Researcher: The target is a YfiR family protein from Roseateles.

Target sequence: MTPETARAKYVAAFGSYVEWPANAFADATAPFVIGVMDDEPMLRLLESGFKTGRLQGRPVEVKRIDNILQAAHVHLLYTPEGNTAPLRPLGALPILTIGPGIGFLDRGGIIGLLLRDEQLRFELNTKAAERSGLKVSAKLQQLALRNYEEGH

Starting minibinder: MKFKLIKEEDLIDADENPWILMYMFILEAEDGELYSLMMFEEEDEDGEIKYYNASSSKVKEIDGEYVAKEPAKVIDVDGMTREEIKEKYIKDN

The two are predicted to dock like this:
Amino acid sequence: MTPETARAKYVAAFGSYVEWPANAFADATAPFVIGVMDDEPMLRLLESGFKTGRLQGRPVEVKRIDNILQAAHVHLLYTPEGNTAPLRPLGALPILTIGPGIGFLDRGGIIGLLLRDEQLRFELNTKAAERSGLKVSAKLQQLALRNYEEGH
Amino acid sequence: MKFKLIKEEDLIDADENPWILMYMFILEAEDGELYSLMMFEEEDEDGEIKYYNASSSKVKEIDGEYVAKEPAKVIDVDGMTREEIKEKYIKDN
Repeated sequence: MTPETARAKYVAAFGSYVEWPANAFADATAPFVIGVMDDEPMLRLLESGFKTGRLQGRPVEVKRIDNILQAAHVHLLYTPEGNTAPLRPLGALPILTIGPGIGFLDRGGIIGLLLRDEQLRFELNTKAAERSGLKVSAKLQQLALRNYEEGH
Repeated sequence: MKFKLIKEEDLIDADENPWILMYMFILEAEDGELYSLMMFEEEDEDGEIKYYNASSSKVKEIDGEYVAKEPAKVIDVDGMTREEIKEKYIKDN
């Protein structure tokens, strides 16, 4: 498994281990929307992986996001290494934000990706998830290297 | 170290998400401590199922669900089959 494929699979798997509030979806047929910023390979892998796959019992729509304001209606937003887009404009919208490392979590991100022992892992800010109305499963918490503690 | 196998299961429904399959063992150490071992599952070019990105956590059972007691640790099983993992970590009985 290549590092790029592993990263894409982790991003996709997070969509299975978080619960969105009912009001995040317009109706029972609305798609689960994944937004990808500044990462063409990630966009392509997710599009390919979800041609027939589902998340939250819904078809998956994968969209390029060029500006953070375009993310208002996505359910999961991926930002790559080097992206420093401010997350504050998203407020408490029910968007699972995923980005690189501890700096992303310090900016209010929910899931921070990192390498540990040359394997992709993540850290989780459950308080940020809760403020966005997202419920993190026990299984996702089992996978996290740590729960990020705000105020440090 | 060898463990007693308590439980194993597929974590993702292949019919819904065949791309992001995960597998889990629940293992018991000699001192009675329980651990989860969770990993990605991938079919190789020959149709053989291999495992990747394994993480282990100490867990406790609450109402039929296993809940983490501490942050996960990385376990290297990359490229191993399920049988190879069992041979490495599970006691013979």

Modeller: The structures and binding effects, however plausible, are computed predictions rather than measurements.

Researcher: The first step changes the binder's N to E at position 17 and E to D at position 65. Is this a stronger binder?

Modeller: No, it is predicted to be weaker, so the starting design remains the template. Loop residue N17 hydrogen-bonds to the backbone of target R54, while E65 only grazes target A138. The variant has no reliable pose, so the cause is uncertain.

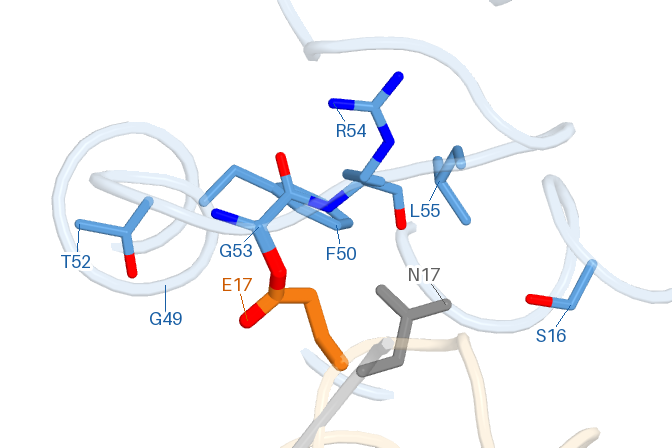
N to E at position 17 near target G53 and R54, with the old side chain gray, the new one orange and target residues blue. Dashes in these pictures mark polar contacts in a single prediction; the discussion ignores those that don't recur across predictions.

Researcher: Good or bad for binding: F to S at position 40 with S to Y at position 55?

Modeller: Very bad, by prediction. F40, on strand 3, rests against target K9, Y10 and A13, and S55, on strand 4, hydrogen-bonds to target R121. Serine may leave a gap and tyrosine may crowd its neighbours, but there is no dependable pose to confirm either.

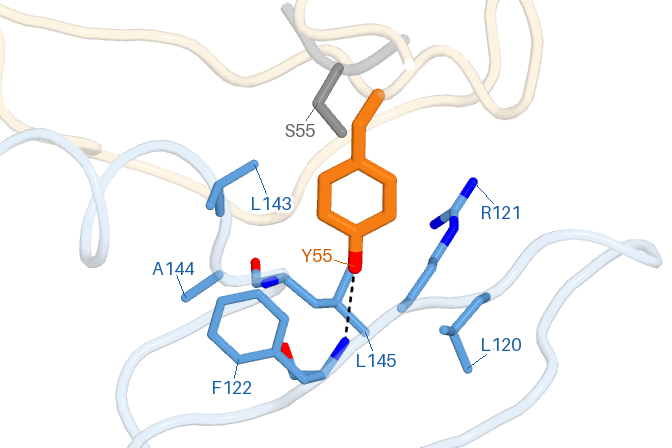
S to Y at position 55, near target L120 and R121.

Researcher: Can I order F to Y at position 40 with S to L at position 55 without worrying about losing binding?

Modeller: No, predicted binding drops sharply, and the placement is again uncertain. Tyrosine adds a hydroxyl that may be costly to bury against the target helix, while leucine lacks the hydroxyl serine offers target R121. Either could be responsible.

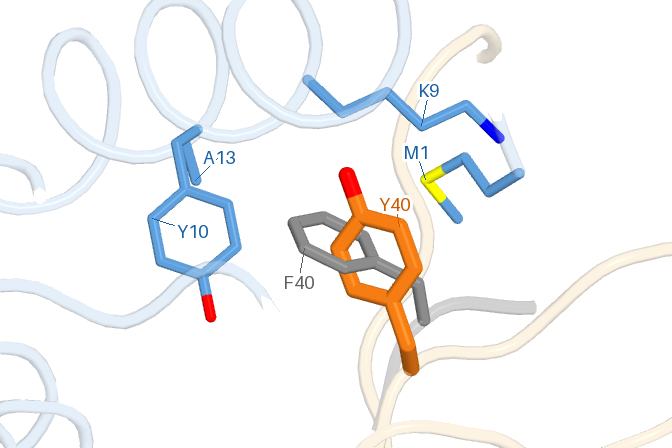
F to Y at position 40, near target K9, Y10 and A13.

Researcher: Is W to S at position 19 with N to Q at position 53 a downgrade from the template?

Modeller: Yes, a large predicted downgrade. Loop residue W19 lies against target A8, K9, A12, L46, G49 and F50, a patch serine probably cannot cover. Lengthening N53 may also disturb its hydrogen bond to the backbone of target L120. The new contacts are unresolved.

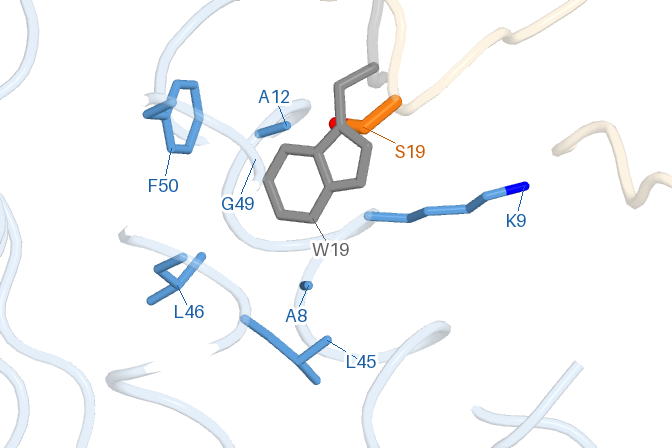
W to S at position 19, near target K9, L46 and F50.

Researcher: Stronger or weaker: I to Q at position 20 with A to Y at position 54?

Modeller: Weaker, the prediction says, with no clear docking position. Loop residue I20 meets target K9, A12 and A13, largely nonpolar packing that may suit glutamine poorly. A54 bonds through its backbone to target R121, and a bulky ring could hinder that approach.

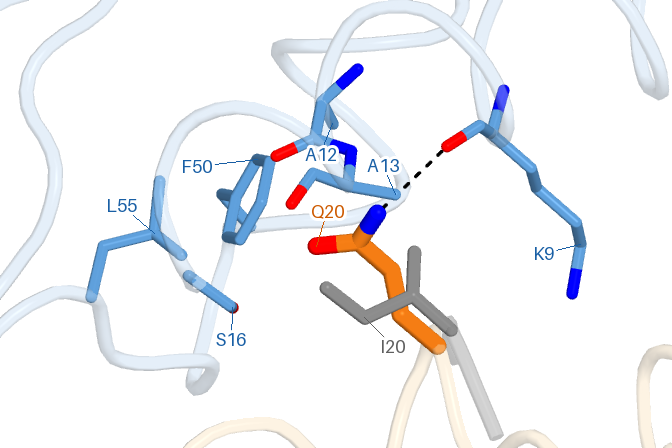
I to Q at position 20, near target K9, A12 and A13.

Researcher: Tell me plainly whether A to R at position 72 with V to H at position 74 helps or harms.

Modeller: Neither, really: predicted binding is similar, and the template stays. In this loop, R72 still touches target L143, but bonds to the backbone of target Q142 instead of A144. H74 meets target Q119, where valine met R116 and R121. Gains and losses may roughly cancel.

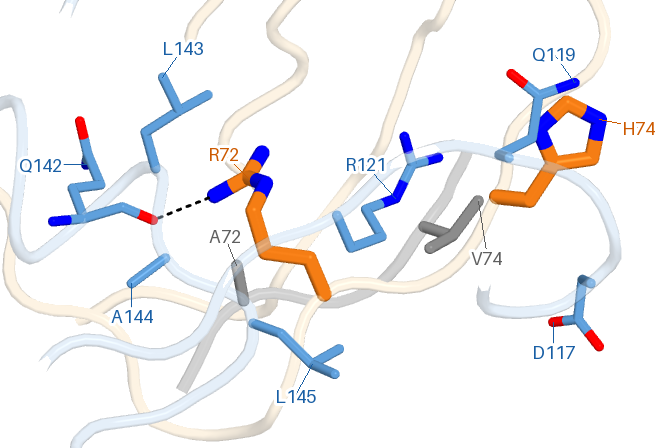
A to R at position 72 and V to H at position 74, near target Q119, R121 and Q142.

Researcher: Does S to N at position 57 with V to A at position 59 make a stronger binder?

Modeller: Yes, stronger in the prediction, and it becomes the template. On strand 4, N57 hydrogen-bonds to target R121, where serine reached the backbone of target Q142. A59 gives up a marginal contact. The pose also shifts, and binder E9 gains a salt bridge with target K139, so the benefit may be spread out.

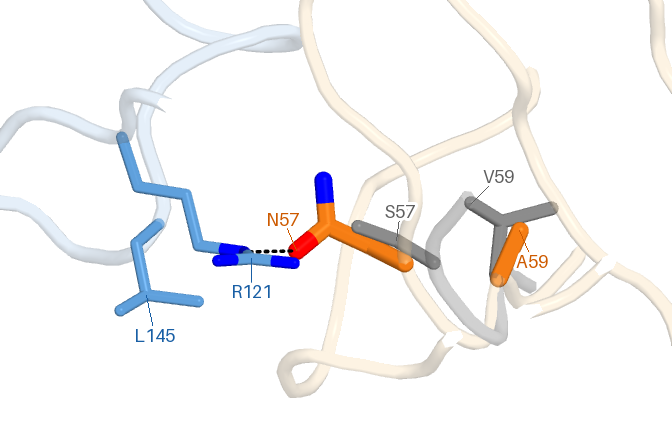
S to N at position 57 and V to A at position 59, with target R121 and L145 and the old binder overlaid on the new pose.

Researcher: Good or bad: K to Y at position 69 with P to E at position 71?

Modeller: Very good for predicted binding, and both mutations enter the template. On strand 5, E71 keeps proline's packing against target R121 and L145 and adds salt bridges to target R116 and R121. Position 69 just brushes target L145 either way. Charge pairing is a plausible explanation, though neither mutation is tested alone.

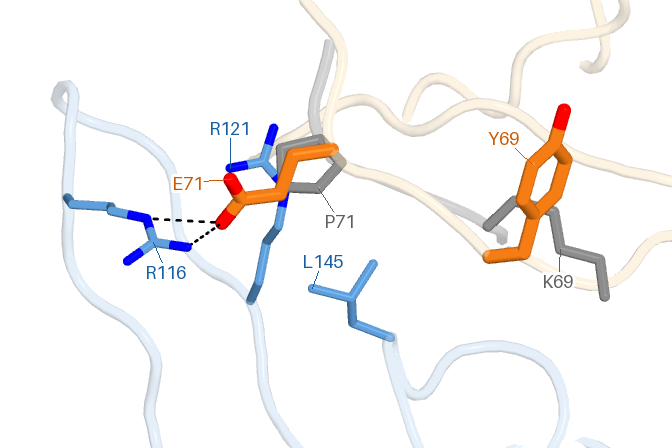
P to E at position 71 and K to Y at position 69, with target R116, R121 and L145.

Researcher: Can I safely order I to L at position 12 with A to S at position 72?

Modeller: No, binding is expected to fall steeply. Both sit in loops. L12 touches target A13 and Y17 as isoleucine does, but S72 loses alanine's backbone hydrogen bond to target R121. Binder F40 and S55 also lose contact with target L120, suggesting a loosened hold on that strand.

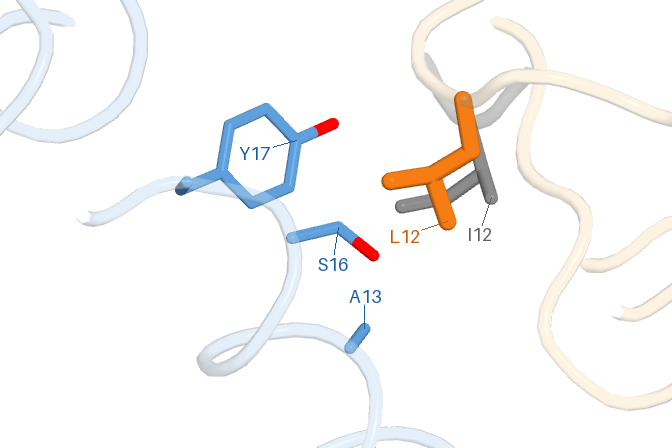
I to L at position 12, near target A13 and Y17.

Researcher: Should E to W at position 9 with E to S at position 16 count as a downgrade?

Modeller: Yes, a severe one as modelled. Tryptophan forfeits strand 1's salt bridge to target K139 and finds no steady replacement. The loop's new serine keeps the backbone bond to target R54 but loses target L55 and Q56, presumably because it is too short.

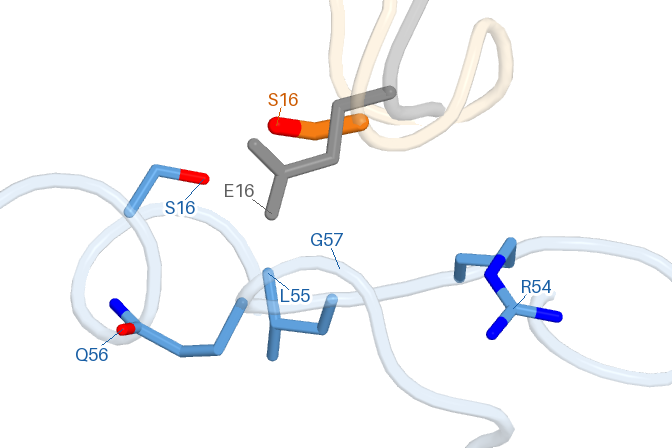
E to S at position 16, near target R54, L55 and Q56.

Researcher: Stronger or weaker: N to Y at position 17, M to Y at position 22 and E to R at position 71?

Modeller: Far weaker by prediction, without a trustworthy pose. Arginine replaces the acid paired with target R116 and R121, probably turning attraction into repulsion. The tyrosines might also crowd the sites where N17 meets target F50 and G53, and M22 meets target Y10.

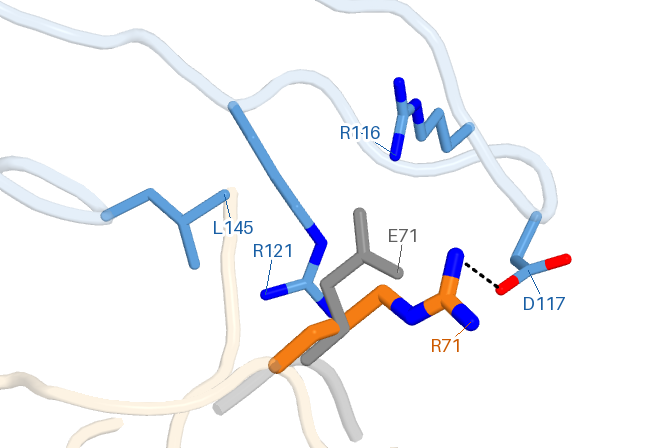
E to R at position 71, near target R116 and R121.

Researcher: Does this step help or harm: M to I at position 38, Y to M at position 52 and V to Y at position 67?

Modeller: It helps predicted binding and becomes the template. All three sit on strands. I38 remains marginal near target L143, M52 still meets target M1, and Y67 still meets target Q142. The ring may cover that glutamine better, but the contacts do not really explain the gain.

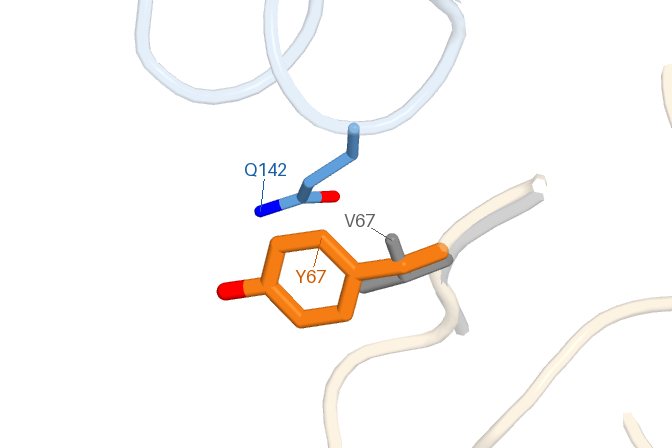
V to Y at position 67, beside target Q142.

Researcher: Is the binder stronger with L to F at position 11, I to L at position 12 and E to D at position 42?

Modeller: No, it is computed to be much weaker. F11 adds packing against target Y17, K139 and L143, and L12 adds a backbone bond to target Y17. But D42, on strand 3, loses the salt bridge to target K9, perhaps for lack of reach. Leucine at position 12 is also suspect, having now accompanied two large losses.

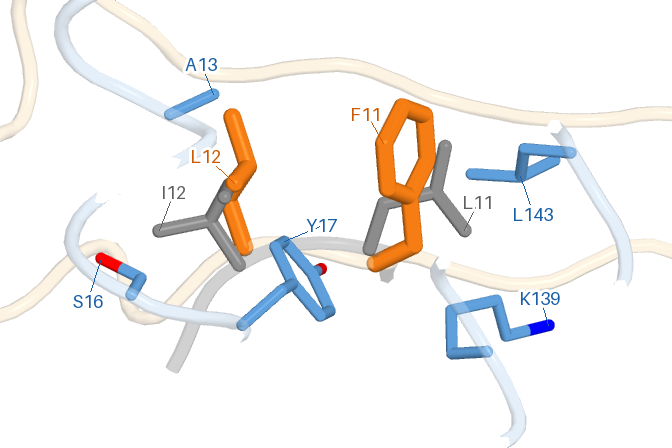
L to F at position 11 and I to L at position 12, near target Y17, K139 and L143.

Researcher: Good or bad: L to V at position 11 with E to A at position 41?

Modeller: Bad, in the prediction. V11 keeps the backbone bond to target Y17 and adds packing there, while A41 loses only a faint contact with target K9. That explains little. Elsewhere, binder W19 loses target A8 and L46 while gaining other contacts, so its loop may sit less well.

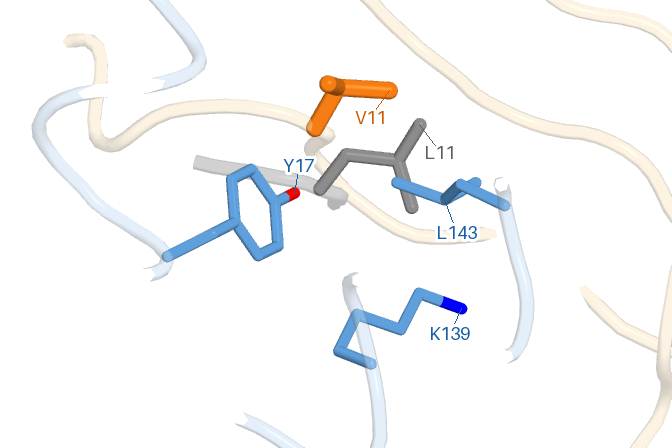
L to V at position 11, near target Y17 and K139.

Researcher: Can I order M to F at position 52, N to E at position 57 and Y to S at position 67 without losing binding?

Modeller: No, expect a large drop. E57 replaces a hydrogen bond to target R121 with a salt bridge, but F52 loses target M1, and S67 only skims target Q142. The lost packing may outweigh the charge pair, or another acid may add little where binder E71 already engages that arginine.

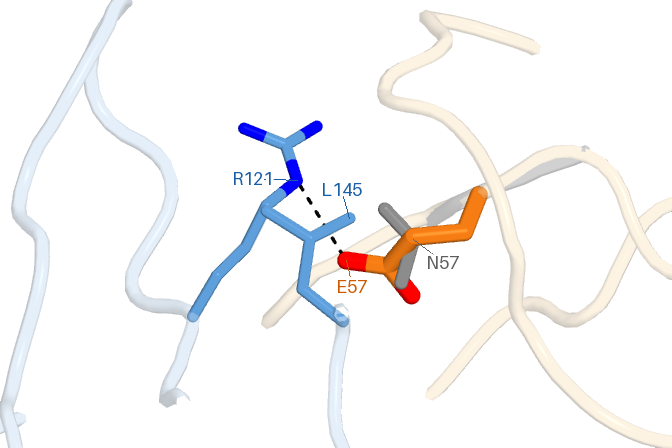
N to E at position 57, near target R121 and L145.

Researcher: Is it a downgrade to change E to F at position 9, N to I at position 17 and E to D at position 71?

Modeller: Yes, a predicted downgrade. F9 loses the salt bridge to target K139. I17 lies against target F50 and L55 but lacks asparagine's bonds to the target backbone at G49, T52 and R54. The shorter D71 keeps the salt bridge to target R116, loses the one to R121 and sits near the target's like-charged D117. Each could contribute.

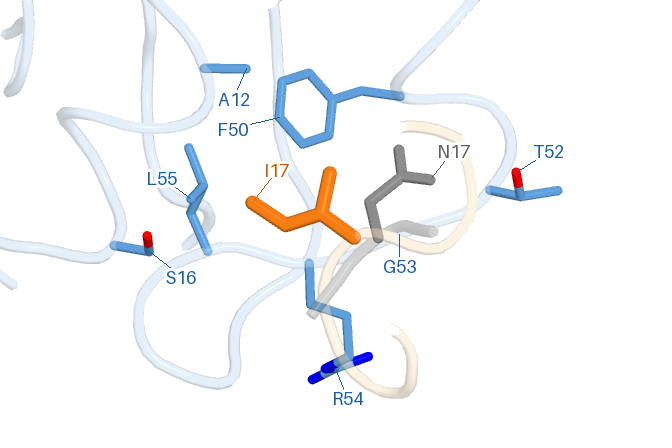
N to I at position 17, near target F50, T52 and L55.

Researcher: Which design is best overall?

Modeller: The template from step 12, which also carries the mutations of steps 7 and 8. It is predicted to bind far better than the start, with a confidently modelled interface.

Final sequence: MKFKLIKEEDLIDADENPWILMYMFILEAEDGELYSLIMFEEEDEDGEIKYMNASSNKAKEIDGEYYAYEEAKVIDVDGMTREEIKEKYIKDN

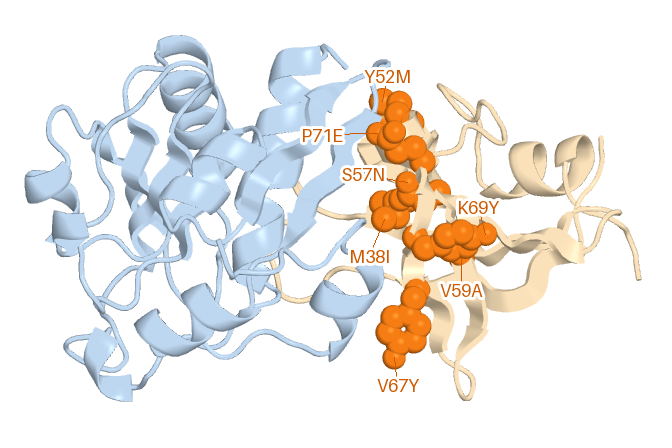
The final complex, with the target pale blue, the binder pale orange and side chains that differ from the start as orange spheres.

Researcher: What does this target want from a binder?

Modeller: Since the mutations come in groups, individual preferences are inferred. The predictions favor large hydrophobic side chains against the target's helices: binder W19 between target K9 and F50, I20 and F40 around target K9, and I12 against target A13 and Y17. They also favor glutamates reaching the target's positive charges, with binder E71 paired to R116 and R121, E42 to K9, and E9 to K139.

Small binder residues A54, S55 and A72 suit the target strand around L120 and R121, with binder N57 adding a hydrogen bond. Polar binder residues E16 and N17 hold the target loop around R54. Binder M52 and Y67 supply packing, though their separate value is unclear.

The predictions argue against shrinking the hydrophobic anchors or making them polar, adding bulk at positions 54 and 55, using leucine at position 12, and shortening, removing or reversing the paired acids.